# Varying a minibinder against an abasic site processing protein

The target was an abasic site processing protein from Legionella. Its binding site, built mostly from loops, combined a hydrophobic patch, several basic side chains and the region around the N-terminus.

Target sequence: MCGRFSVDTDIEKLKQQFEVTTVEPLPQSRNVAPTEAALCLIPTEEGLKAVQMRWGIVPWYAKSKKSMLLINARAEQAAEKPAFKQAIKYRRCLLIMNGFFEWQHHPKDNKTVKQPYYIHQKDNALLAVAAIWERFEPEPDLIIPSCCLLTTSPNELVSQLHDRMPWFLNETQQAKWLSPAPFSTEEVSNLLHQPQSVELVCHPVTPKMNSALYKGDDCIEVLPTDASMTE

Starting binder, 80 residues: MTFEEFKNSDLMEKLGELNERALKMVDKEVYLEFVYGYMQAYKKDNPDATDDELVADTKKLLREGMGLDDDSFSEGVYLN

Computed backbone of the complex, before any changes:
Amino acid sequence: MCGRFSVDTDIEKLKQQFEVTTVEPLPQSRNVAPTEAALCLIPTEEGLKAVQMRWGIVPWYAKSKKSMLLINARAEQAAEKPAFKQAIKYRRCLLIMNGFFEWQHHPKDNKTVKQPYYIHQKDNALLAVAAIWERFEPEPDLIIPSCCLLTTSPNELVSQLHDRMPWFLNETQQAKWLSPAPFSTEEVSNLLHQPQSVELVCHPVTPKMNSALYKGDDCIEVLPTDASMTE
Amino acid sequence: MTFEEFKNSDLMEKLGELNERALKMVDKEVYLEFVYGYMQAYKKDNPDATDDELVADTKKLLREGMGLDDDSFSEGVYLN
Repeated sequence: MCGRFSVDTDIEKLKQQFEVTTVEPLPQSRNVAPTEAALCLIPTEEGLKAVQMRWGIVPWYAKSKKSMLLINARAEQAAEKPAFKQAIKYRRCLLIMNGFFEWQHHPKDNKTVKQPYYIHQKDNALLAVAAIWERFEPEPDLIIPSCCLLTTSPNELVSQLHDRMPWFLNETQQAKWLSPAPFSTEEVSNLLHQPQSVELVCHPVTPKMNSALYKGDDCIEVLPTDASMTE
Repeated sequence: MTFEEFKNSDLMEKLGELNERALKMVDKEVYLEFVYGYMQAYKKDNPDATDDELVADTKKLLREGMGLDDDSFSEGVYLN
């Protein structure tokens, strides 16, 4: 679904766009993949805190130290699902990204490399995604804060590439999502029925980023031979 | 139902073929423990759920929650 994104920001840009009061060391990657560090904003009594979280949660009912990870939750159903409902209720956060990747699907030829596209805000502002988090405690002295992003139906642009997109929240929705009151299905549904107001653009990028291990600076650059809106 | 009983159950049979990409990330026992735990939690919240509903929702969680059939998938990524 949404399985790759970019986060590359500094404290000044983060504070300009969000009212953060505490900032831990920021993760930096132009090709963030599951298990890697995501930038999250959590509400605290002292204000909004920027923290790193492992992208991928282990559900509360899983007992194994080695477990499969959940990276996405459908916003339409998450409040009712055992894997997500408690985190929806009590552990909401924002996942911050510069942009995300989706692939152009070519059903006629399975032998060609799938074409990745980088999708980001037209003005290069940071995107805030509705997310949830869990404390993963595989051992008594080890706590790994972990996150999972919520998805929704795509807008017109993203629908050309995929049938889901990250649930981006505007400023008013962010405040509601981060409020201390417990959320249930009704609260999520009320926010979800509001139209998304993001202004997204996209361009093709190097297929090298298809590998999650590739972390080159060119992951988000327009392809030299297939430039879309740029020179 | 216990985890050992689940592994020999009609419910396990309805689950069918396990996801090949998931089995590259975790061994079969861990995969089945995850599935069993989810089905148990789902049944607790939905006591009238049929076996077909349990299987369908579990497969949806695995596909959509983990991105197992997604174009973004990369084998080295989902290891814990």

At the start, binder helices 4 and 5 covered the target's Met68, Leu70, Pro82 and Phe84, and the following loop reached target Gly3 and Trp103. Every structure here was computed, and every judgment about binding came from a prediction rather than a measurement.

## Variant 1: A41D + G65D

I'd call A41D + G65D a heavy loser for predicted binding. Binder Ala41 had nestled against target Trp60, Tyr61 and Pro82, while binder Gly65 had formed backbone hydrogen bonds with target Ile71 and Asn72. With both small residues turned into charged ones, no reliable pose emerged, and this variant alone could not divide the blame.

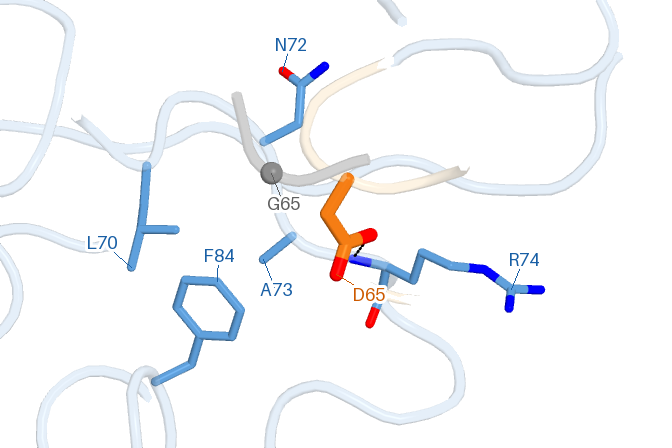
G65D near target Leu70, Asn72 and Phe84, with the old side chain gray, the new one orange and target residues blue. Only one of the repeated predictions is pictured each time, with dashes for its possible hydrogen bonds; some don't hold up in repeat predictions, and the text doesn't count them.

## Variant 2: G65D

G65D alone was predicted to make a looser binder than the start. The aspartate hydrogen-bonded to the backbone of target Arg74 and touched Phe84, but glycine's backbone bonds vanished and the pose shifted. Helix 5 probably lay too close to the target here to accommodate a side chain. The milder loss suggested that A41D had added damage of its own.

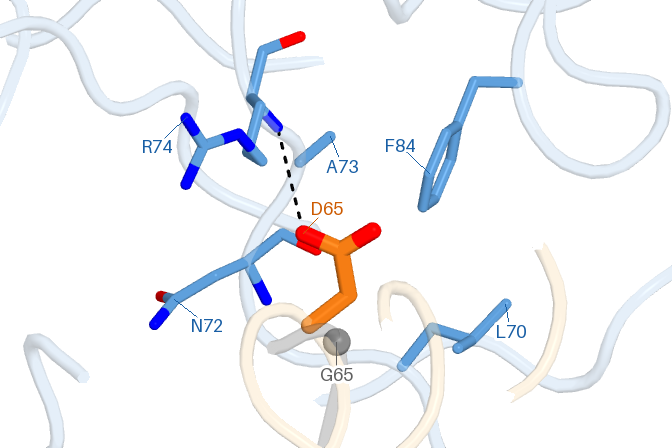
G65D beside target Asn72, Arg74 and Phe84.

## Variant 3: G76D

In the G76D variant, predicted recognition of the target was better. Gly76, in binder helix 6, had made no steady contact, whereas aspartate rested against target Leu213. Binder Val30 and Tyr78 also gained contacts with target Ser64 and Thr35 respectively, although binder Val77 lost its hydrogen bond to Thr35. Replacing a flexible glycine may have steadied the helix while adding contact surface. G76D was carried forward.

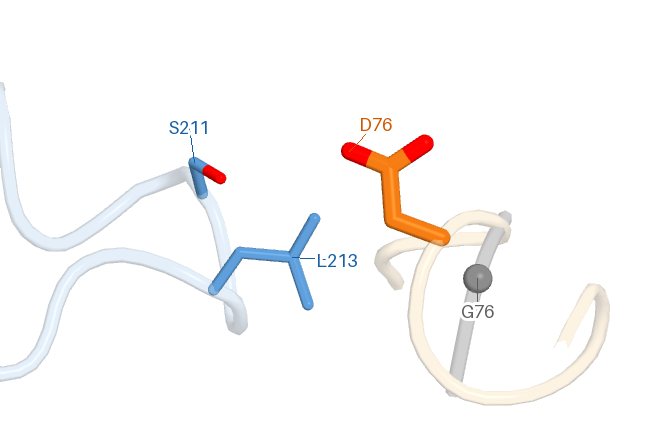
G76D beside target Ser211 and Leu213.

## Variant 4: D71I

Predicted affinity after D71I was sharply reduced from the best design so far. Asp71, in the binder's loop, had lain against target Trp103 and Lys114, and with isoleucine the binder could not be placed reliably. A small acidic residue plausibly suited the neighboring lysine better than a branched hydrocarbon did.

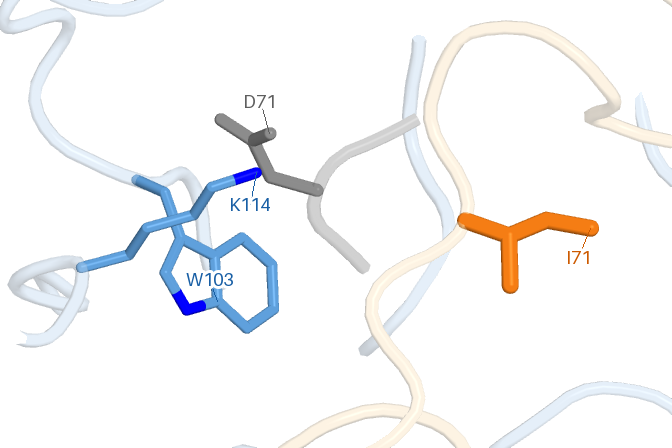
D71I laid onto the earlier design's pose, near target Trp103 and Lys114.

## Variant 5: E33I

I'd call E33I a loser for predicted binding, by a wide margin. Glu33, in binder helix 4, had only grazed target Ser64, yet its replacement left no trustworthy pose. The contacts did not explain so large a loss.

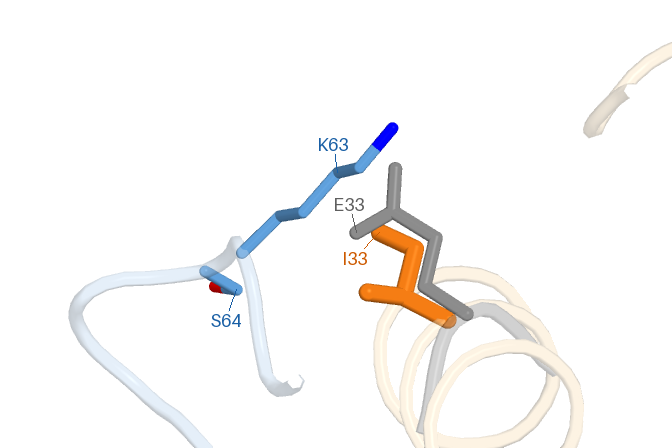
E33I laid onto the earlier design's pose, near target Lys63 and Ser64.

## Variant 6: S72I

S72I was expected to make a far looser binder than the best design so far. Binder Ser72 had fitted against target Gly3 and Trp103, with a backbone hydrogen bond to Arg4. Isoleucine kept only the Trp103 contact, the pose moved, and binder Lys60 lost its hydrogen bond to target Gln77. This loop position apparently had little room for bulk.

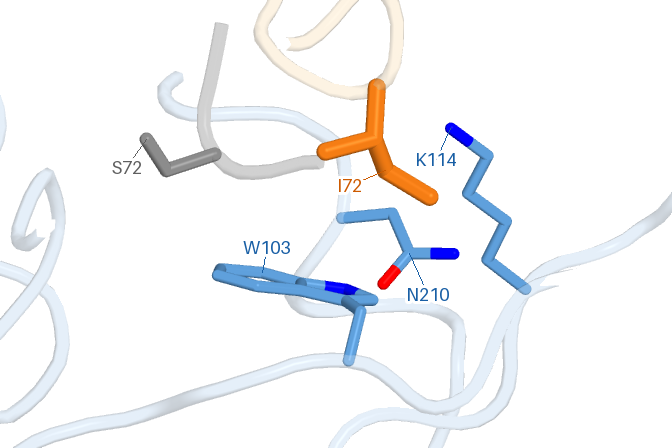
S72I near target Trp103, Lys114 and Asn210, with the old binder laid onto the new pose.

## Variant 7: D57E

With D57E, modelled recognition of the target was better. Both acids formed a salt bridge from binder helix 5 to target Lys81, so glutamate's extra methylene may have allowed a more comfortable geometry. Nearby, binder Lys60 traded one like-charged neighbor, target Arg74, for another, Lys81. D57E joined G76D in the best design so far.

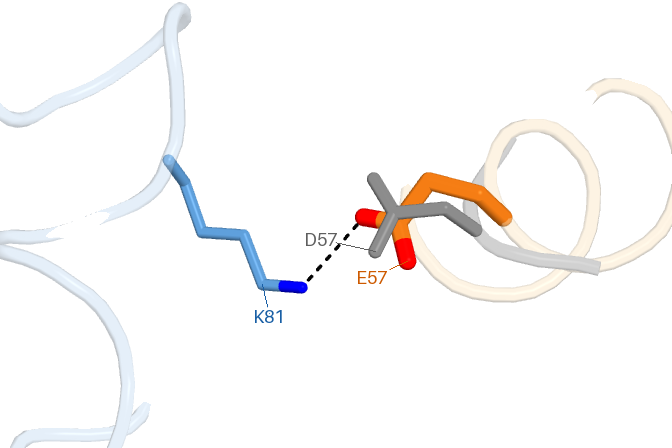
D57E beside target Lys81.

## Variant 8: D71E + S72I

Computed affinity after D71E + S72I was greatly reduced. Binder Asp71 had touched target Trp103, His105 and Lys114, hydrogen-bonding to the histidine; glutamate kept the charge but found no steady partner. Binder Ile72 met target Asn210 in place of serine's contacts with Gly3, Arg4 and Trp103. Because S72I had been very damaging alone, the cost of D71E remained uncertain.

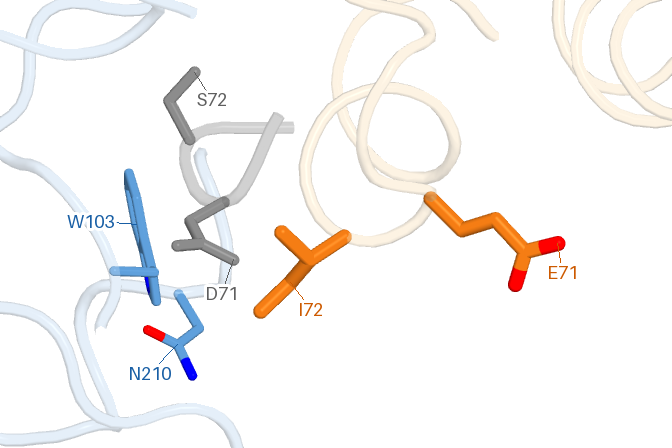
D71E + S72I near target Trp103 and Asn210, with the old binder laid onto the new pose.

## Variant 9: K60E

I'd call K60E neutral for predicted binding. Lys60, in binder helix 5, had hydrogen-bonded to target Gln77 while sitting near the positive Lys81. Glutamate only brushed target Arg74 and Gln77, so relief from repulsion may have offset the lost bond. The best design so far stayed unchanged.

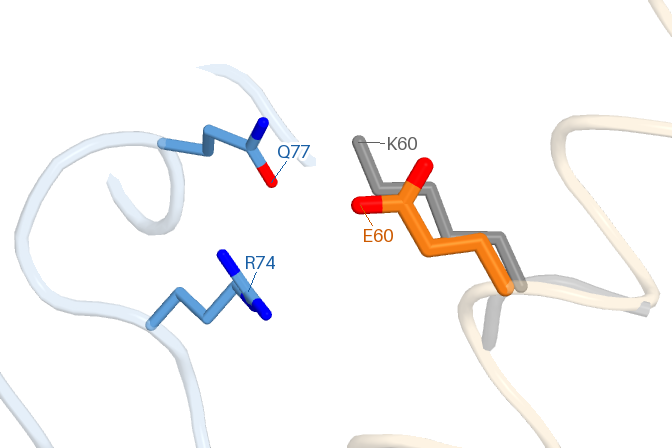
K60E near target Arg74 and Gln77.

## Variant 10: L61F + G65L

L61F + G65L was predicted to loosen binding greatly. Binder Leu61 had pressed against target Leu70 and Phe84, one helical turn from Gly65 and its backbone bonds. Enlarging both left no dependable pose. Crowding at position 65 would fit the G65D result, but neither mutation was tested alone.

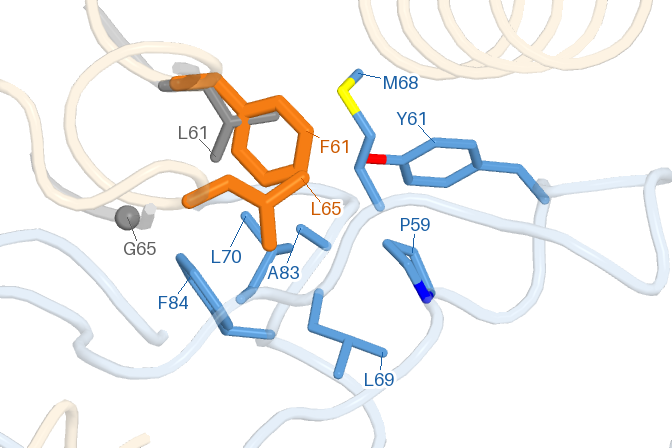
L61F + G65L laid onto the earlier design's pose, near target Met68, Leu70 and Phe84.

## Variant 11: L61M + E64Y

In the L61M + E64Y variant, predicted recognition was far poorer. Methionine preserved leucine's contacts with target Leu70 and Phe84. Tyrosine still lay against target Arg74 but could not form binder Glu64's salt bridge, and binder Lys60 lost its bond to target Gln77. The missing charge, the bulky ring or methionine's flexibility could each have contributed.

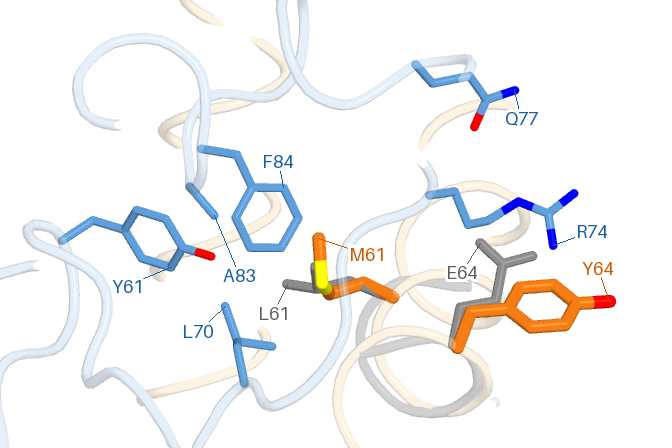
L61M + E64Y among target Leu70, Arg74, Gln77 and Phe84.

## Variant 12: K60E + F73I

Predicted affinity after K60E + F73I improved. In the binder's loop, Phe73 had scarcely reached target Arg4, whereas isoleucine settled against the hydrophobic Met1 and Ile71 of the target. Binder Glu60 gave up lysine's hydrogen bond and only skimmed target Gln77 and Lys81. Packing also changed along helix 4, where binder Val30 gained target Lys66 and Ser67. Since K60E alone had been neutral, the gain probably came from F73I, by itself or through the pairing. Both mutations were carried forward.

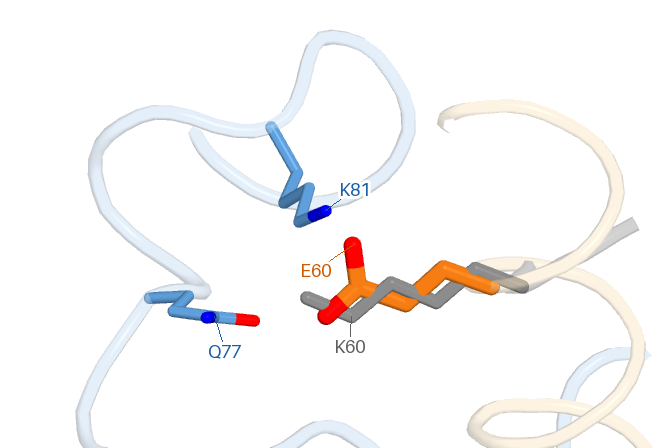
K60E near target Gln77 and Lys81.

## Variant 13: D45L

I'd call D45L neutral for modelled binding. In binder helix 4, it exchanged a salt bridge with target Lys85 for nonpolar contact with Pro82, while binder Glu64 regained a salt bridge with target Arg74. Gains and losses seemingly balanced, and the mutation was not kept.

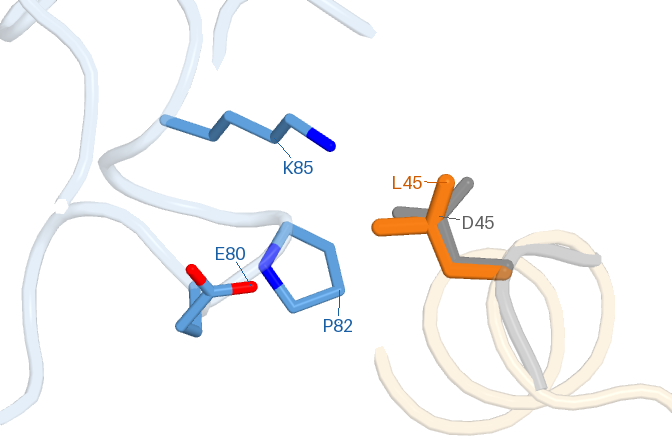
D45L near target Glu80, Pro82 and Lys85.

## Variant 14: V26I

V26I was predicted to make the binder neither tighter nor looser. Both branched side chains reached from a binder loop to target Met68, and the extra carbon found no new partner. Valine stayed.

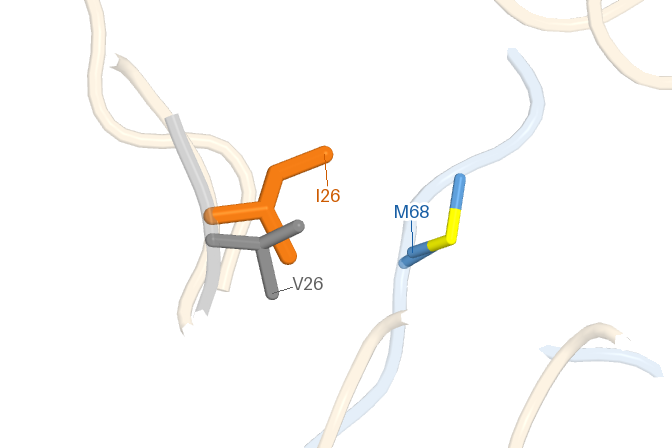
V26I beside target Met68.

## Variant 15: S74Y

In the S74Y variant, computed recognition was intact. Binder Ser74 had touched target Ala212, whereas tyrosine leaned on target Pro34. Elsewhere, binder Leu61 regained target Leu70, but binder Asp70 lost target Met1. This loop position apparently accepted a ring without net benefit, and serine was retained.

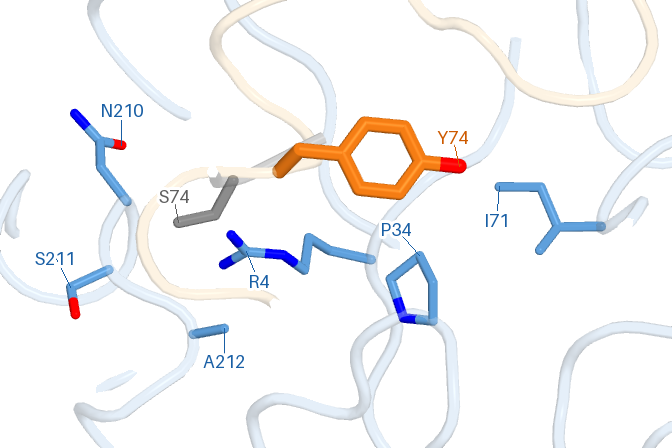
S74Y among target Arg4, Pro34 and Ala212.

## Variant 16: E64Q

Expected affinity after E64Q was essentially unchanged. In the best design so far, binder Glu64 touched target Ala73 and Arg74 and hydrogen-bonded to the arginine's backbone. Glutamine kept only the packing against Arg74, suggesting that charge was dispensable here in this background. The mutation was not adopted.

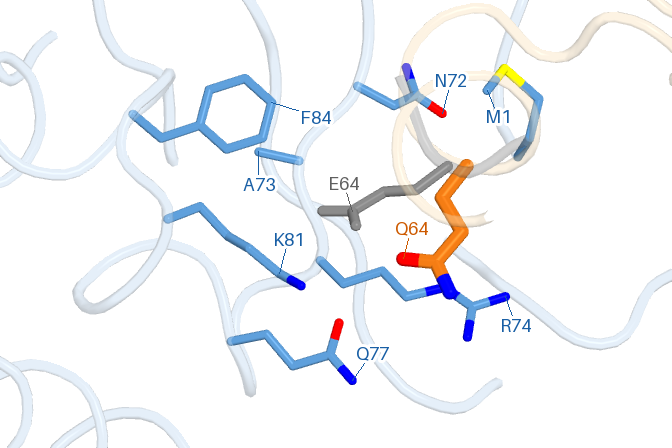
E64Q near target Ala73, Arg74 and Gln77.

## The final design

The best design overall was variant 12, carrying D57E + K60E + F73I + G76D. It was predicted to bind far better than the start, with a confidently modelled interface.

Final sequence: MTFEEFKNSDLMEKLGELNERALKMVDKEVYLEFVYGYMQAYKKDNPDATDDELVAETKELLREGMGLDDDSISEDVYLN

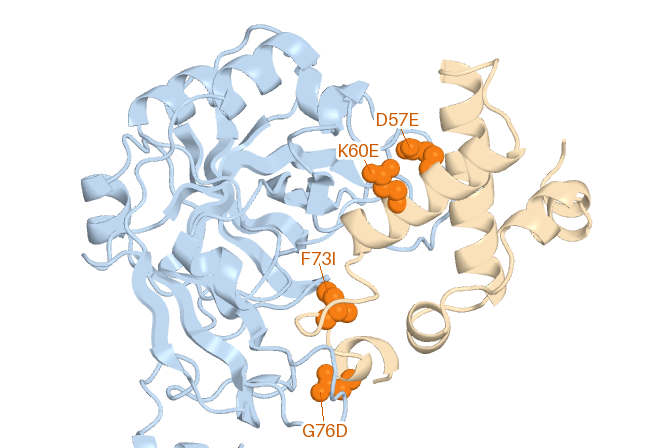
The final complex, with the target pale blue, the binder pale orange and the side chains of D57E + K60E + F73I + G76D as orange spheres.

## What this target wants from a binder

The predictions favored a hydrophobic core with acidic partners for the target's lysines. Binder Phe34, Tyr38, Ala41, Leu61 and Met66 covered the patch around target Met68, Leu70, Pro82 and Phe84, and binder Ile73 added packing against target Met1 and Ile71. Binder Glu57 and Asp71 paired with target Lys81 and Lys114 respectively, while binder Asp76 touched target Leu213 and hydrogen-bonded to Ser211.

Where the backbones met, the predictions favored small residues: glycine at binder position 65 and serine at 72. Binder positions 26, 45, 60 and 74 tolerated the replacements tried, and 64 accepted glutamine. The predictions argued against isoleucine at 33, 71 or 72, probably against aspartate at 41, and against both double mutations that replaced Leu61.